The target was an M67 family metallopeptidase from Bacteroidota.

Target sequence: MAILNNHIADSIKAHGERTYPFECCGFLFGKDENDVRQISDIMPVENNQKENKERRFLVSPGDYLRAEKYAEIKGLSLIGIYHSHPDHPAIPSEHDRKQAMPFFSYLIVSIQKGIAAETRSWLLGSDMQFKEEQLIEKVIQF

Starting binder, a nanobody numbered sequentially along its chain: EVQLVESGGGLVQAGGSLRLSCVASGIDFGMIFIAWYRQPPGNERDWVATIIVFDLILADSVKGRFTVSRDNAKNTLYLQMNSLEPEDTATYYCWDKANPIWGQGTLVTVSS

All structures and binding effects described here were predicted by computation, not measured in a laboratory.

## Trial 1: F33V

Carrying F33V, the binder was predicted to bind far more weakly than the parent sequence, at this point the starting design. In CDR1, the binder's F33 had rested against P61 and Y64 on a target helix and M101 in a target loop. With valine, no reliable bound arrangement emerged. Valine is hydrophobic but probably too short to bridge helix and loop as the ring did. The parent sequence was retained.

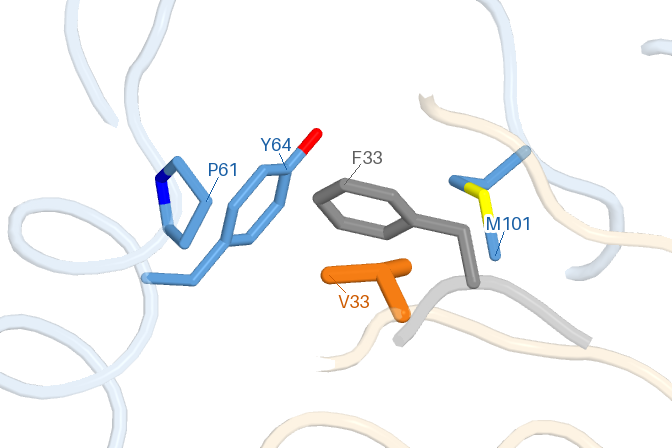
F33V beside target P61, Y64 and M101, with the old side chain in gray, the new one in orange and target residues in blue. These views use one predicted model apiece and draw its polar contacts as dashes; the text goes by what most predictions agree on, which may be fewer bonds.

## Trial 2: K97N

The K97N variant was set against the parent sequence, and its computed binding was far inferior. The binder's K97, in CDR3, had hydrogen-bonded to the backbone of target Q99 and lain against Q99 and M101. The variant could not be placed on the target with confidence. Asparagine can also donate a hydrogen bond, but it presumably lacked lysine's reach and its long nonpolar stem. K97 was kept.

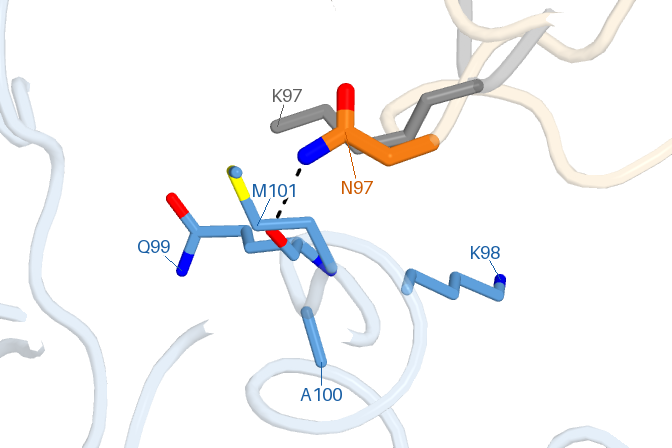
K97N with target K98, Q99, A100 and M101.

## Trial 3: I57L

Predicted affinity for the target fell sharply after I57L. The binder's I57, in CDR2, had touched F103 and F104 in the target loop, whereas the leucine variant yielded no dependable complex. The two side chains are isomers that branch at different carbons, so the result suggested that shape mattered here beyond hydrophobicity alone. The substitution was discarded.

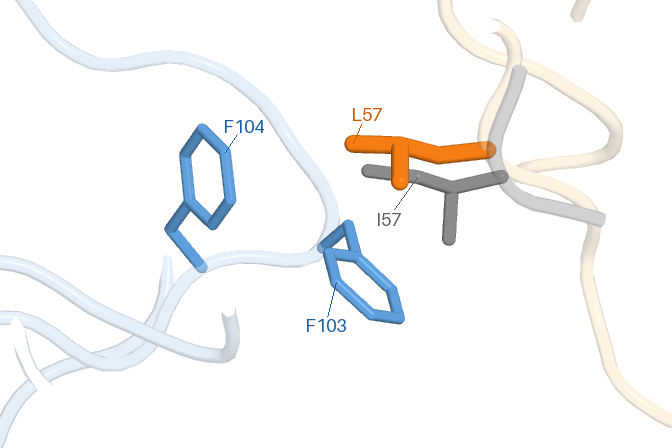
I57L with target F103 and F104.

## Trial 4: D55N

With D55N, the binder was predicted to bind less well than the parent sequence. The binder's D55, in CDR2, had sat against target E68, placing like charges close together. Asparagine removed that repulsion, stayed against E68 and added a hydrogen bond involving the backbone. These apparently helpful changes did not explain the loss, a reminder that neutralizing an awkward charge need not improve a design. D55 stayed.

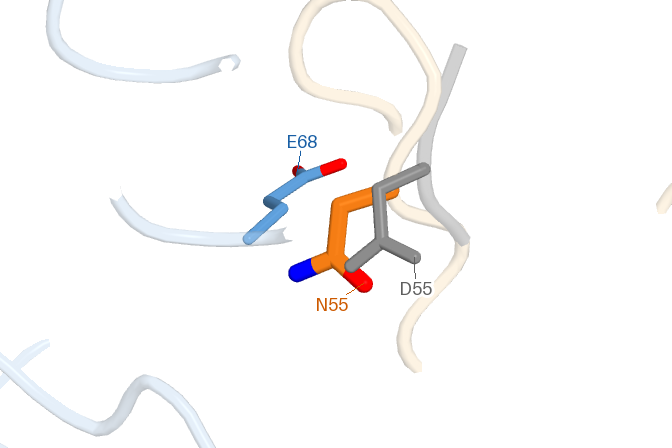
D55N with target E68.

## Trial 5: I52V

Compared with the parent sequence, the I52V variant showed far superior modelled binding. The binder's I52, in CDR2, had nestled among target Y64, M101 and F104, where helix and loop meet. Valine kept the same partners with one carbon fewer. No new contact accounted for the gain, but a plausible inference was that the site was tight and the smaller branched side chain let the surrounding surfaces settle together. This variant became the parent sequence.

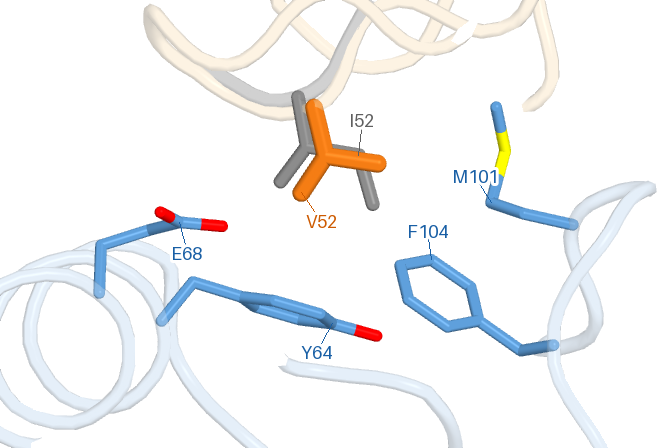
I52V with target Y64, E68, M101 and F104.

## Trial 6: I51F

Computed affinity was greatly reduced after I51F. The binder's I51, in CDR2, had only grazed target M101, and phenylalanine did no more, so interface contacts did not explain the outcome. This position usually points into the nanobody's own core, where a bulky ring may have disturbed the support for CDR2. The parent sequence remained the I52V variant.

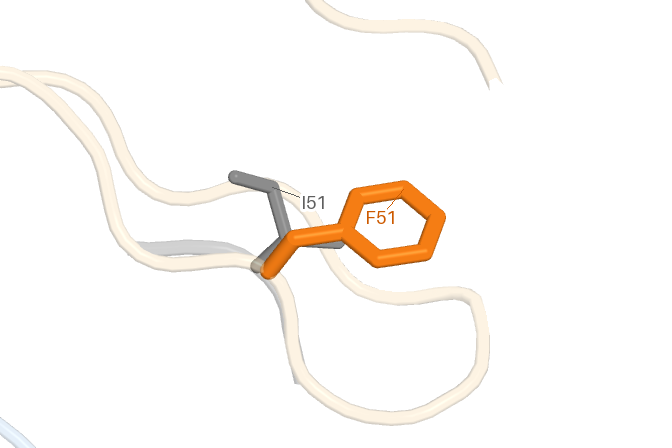
I51F, with no target residue close enough to be drawn.

## Trial 7: F33K

Carrying F33K, the binder was expected to be severely impaired in binding relative to the parent sequence. The contacts of the binder's F33 with target P61, Y64 and M101 gave way to an uncertain placement of the whole nanobody. Lysine had the length that valine lacked, but it offered no flat face and brought a charge to a largely nonpolar patch. Reach alone therefore seemed insufficient, and F33 was retained.

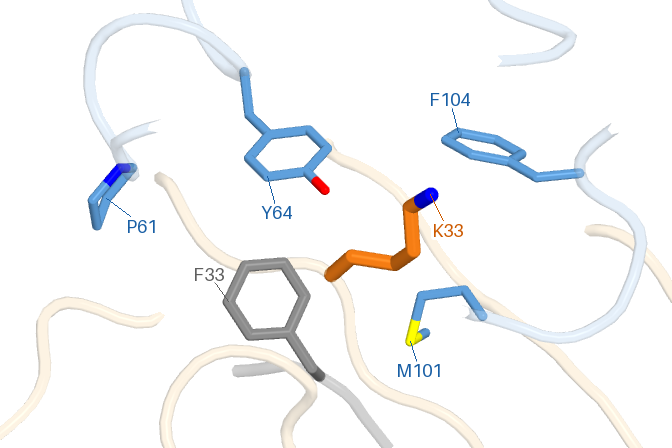
F33K with target P61, Y64, M101 and F104.

## Trial 8: F33S

The F33S variant was set against the parent sequence, and its predicted binding was much poorer. Again no trustworthy complex was obtained. Serine, small and polar, could hardly have covered target P61, Y64 and M101 as phenylalanine had. Together with the valine and lysine variants, it pointed to a need for a broad hydrophobic side chain at binder position 33. The parent sequence was unchanged.

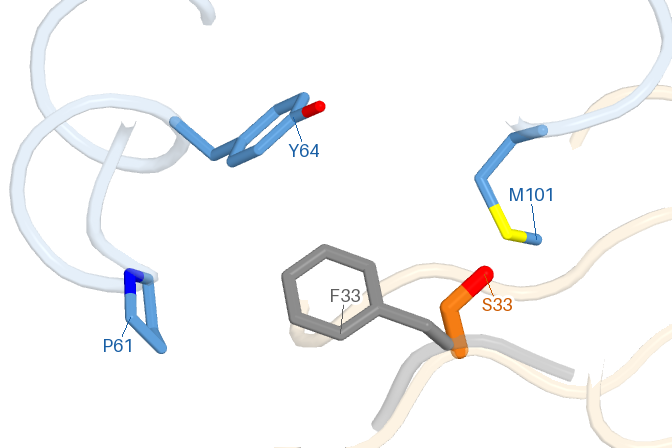
F33S laid onto the earlier design's pose, with target P61, Y64 and M101.

## Trial 9: V53P

Modelled affinity dropped steeply after V53P. In the parent sequence, the binder's V53, in CDR2, had leaned on P61 of the target helix, while the proline variant found no well-defined position on the target. Proline restricts the backbone and removes its amide hydrogen, so it may have bent CDR2 out of a suitable shape. It was not carried forward.

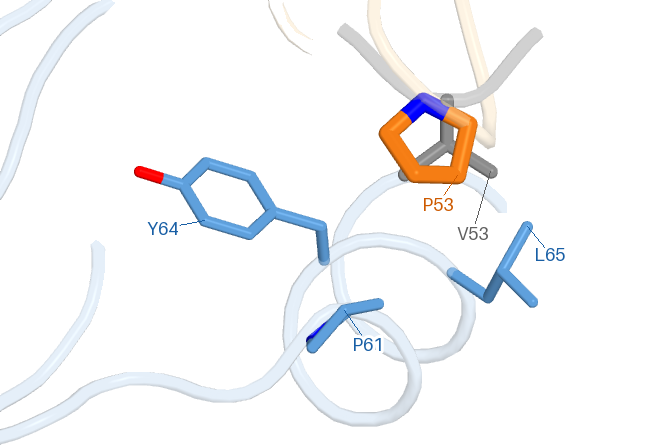
V53P laid onto the earlier design's pose, with target P61, Y64 and L65.

## Trial 10: I57H

Carrying I57H, the binder was predicted to bind better than the parent sequence. Isoleucine at binder position 57 had contacted target F103 and F104, whereas histidine touched only F103. The shorter list of partners did not itself explain the gain. A flat, partly polar ring may have suited the aromatic side chain of F103 better than either isoleucine or leucine did. The new parent sequence carried both I52V and I57H.

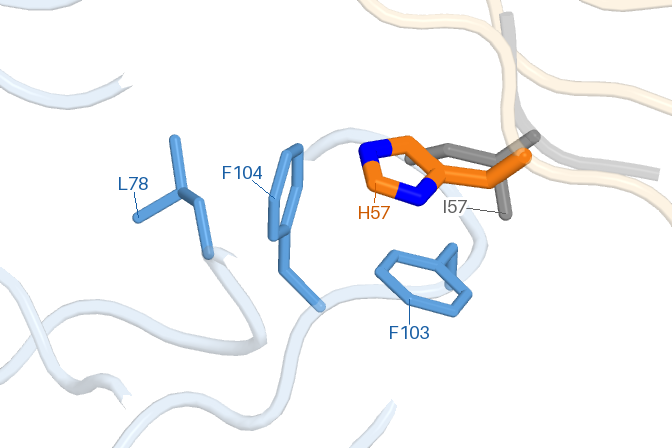
I57H with target L78, F103 and F104.

## Trial 11: V53P

The V53P variant, now made in the H57 background, was far inferior to the parent sequence in computed binding. Here the binder's V53 had met both P61 and L65 of the target, but proline made no consistent contact. The binder's neighboring V52 also lost its contact with target M101. That spread of the damage supported the inference that proline distorted CDR2. V53 was kept.

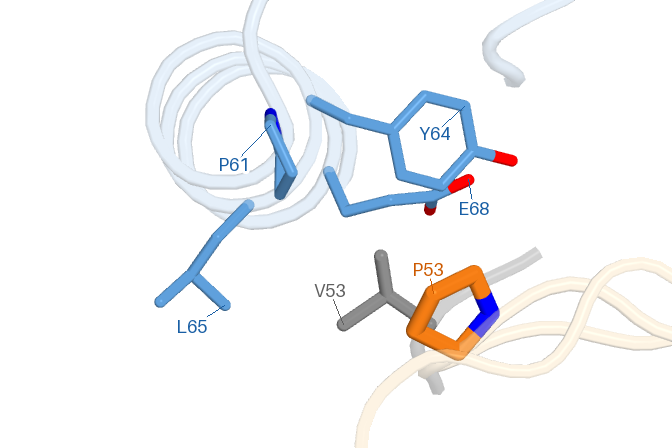
V53P with target P61, Y64, L65 and E68.

## Trial 12: V52L

Predicted affinity was much lower after V52L. The binder's V52 had touched target Y64, M101 and F104; leucine kept Y64 and F104 but exchanged M101 for E68. The binder's V53 moved from target P61 to Y64 and E68, gaining a backbone-mediated hydrogen bond with the latter. Meanwhile, binder T50 lost target M101, and binder K97 lost its hydrogen bond to the backbone of target Q99.

The larger side chain appeared to push CDR2 toward E68 and away from the target loop, consistent with a tight site. V52 was retained.

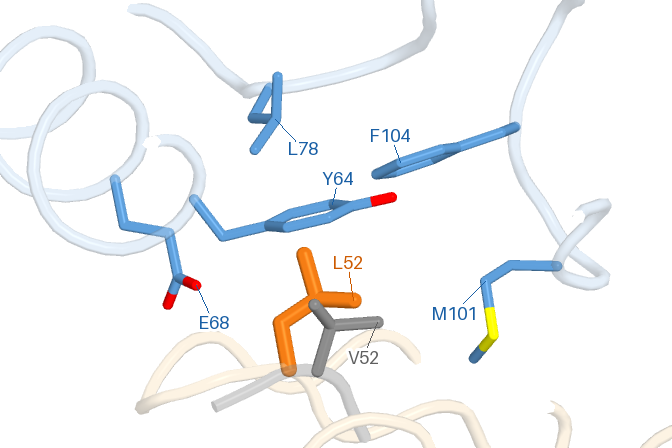
V52L with target Y64, E68, L78, M101 and F104.

## Trial 13: W95F

With W95F, the binder was expected to bind far less well than the parent sequence. The binder's W95, in CDR3, had spanned M101 and P102 in the target loop and M128 on a target strand. Phenylalanine reached only M128. Binder D55 gained a backbone-mediated hydrogen bond with target E68, and binder K97 came against target K98, but these did not compensate. Tryptophan's larger, fused ring system was probably needed to cover loop and strand together, and W95 remained.

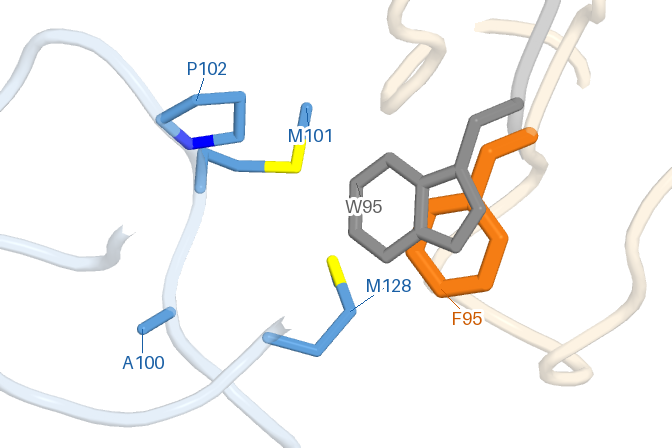
W95F with target A100, M101, P102 and M128.

## Trial 14: V52M

Against the parent sequence, the V52M variant proved far inferior in modelled binding. Methionine at binder position 52 kept target Y64 and F104, lost M101 and picked up E68 and F103, and the nanobody shifted on the target. Binder T50 now touched target F103, binder F54 reached target K69, and binder V53 formed a backbone-mediated hydrogen bond with target E68. However, binder F33 left target P61, and binder A35 and Y37 both left target P102.

As with leucine, extra length seemed to displace the binder. Valine, the smallest residue tried here, was kept.

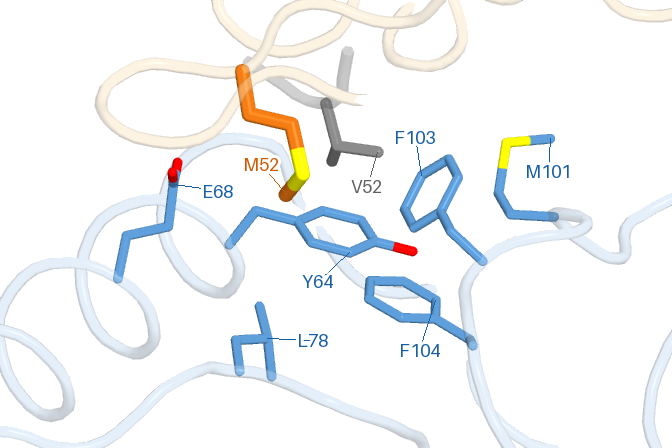
V52M with target Y64, E68, L78, M101, F103 and F104.

## Trial 15: F33V

Computed affinity fell heavily after F33V, this time in the parent sequence carrying V52 and H57. Valine held target M101 but lost the contacts that phenylalanine had made with P61 and Y64. The binder's V52 and V53 drew toward target E68, with V53 hydrogen-bonding to it through the backbone and also touching target Y64. Binder A35 lost target P102, while binder T50 lost both target M101 and its hydrogen bond to the P102 backbone. The ring of F33 thus appeared to help seat the wider interface, and it was retained.

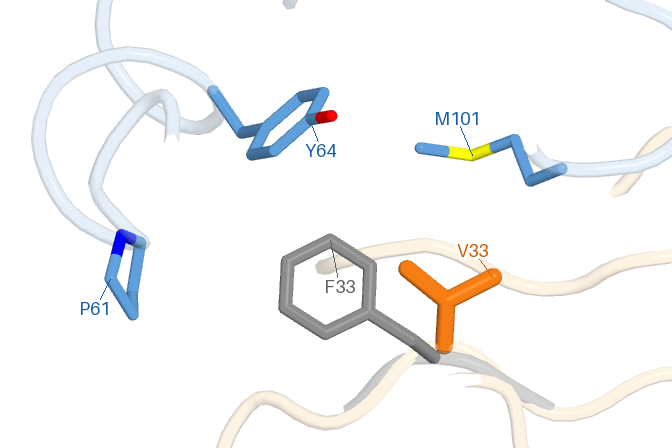
F33V with target P61, Y64 and M101.

## The resulting design

The best design overall carried I52V and I57H. Its interface was modelled with confidence, and it was predicted to bind far better than the starting design.

Final sequence: EVQLVESGGGLVQAGGSLRLSCVASGIDFGMIFIAWYRQPPGNERDWVATIVVFDLHLADSVKGRFTVSRDNAKNTLYLQMNSLEPEDTATYYCWDKANPIWGQGTLVTVSS

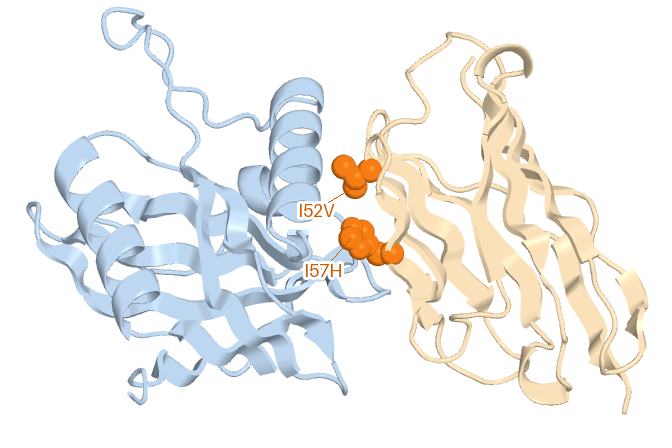
The whole final complex, with the target in pale blue, the binder in pale orange and the side chains changed by I52V and I57H as orange spheres.

## What the target wanted from a binder

The predictions favored close hydrophobic coverage of the target loop from M101 to F104 and the helix face bearing P61, Y64 and L65. On the binder, this meant a broad ring at F33, a small branched side chain at V52, valine over proline at position 53, and histidine over isoleucine or leucine at position 57. They also favored the large ring system of W95, linking the target loop to M128, and the long K97, which reached the backbone of target Q99.

The binder's A35, Y37, W47 and T50 surrounded target P102, while its R45 hydrogen-bonded to target S126, its F54 covered target L65 and its W102 met target M128. These positions were never varied, so their preferences remained untested.

The predictions disfavored shrinking binder positions 33, 95 or 97, charging position 33, enlarging positions 51 or 52, and replacing D55 with asparagine. New hydrogen bonds to target E68 repeatedly appeared in variants predicted to bind more weakly, often alongside lost contacts with target M101 or P102. The favored binder kept its hold on that loop, with side chains sized to fit it.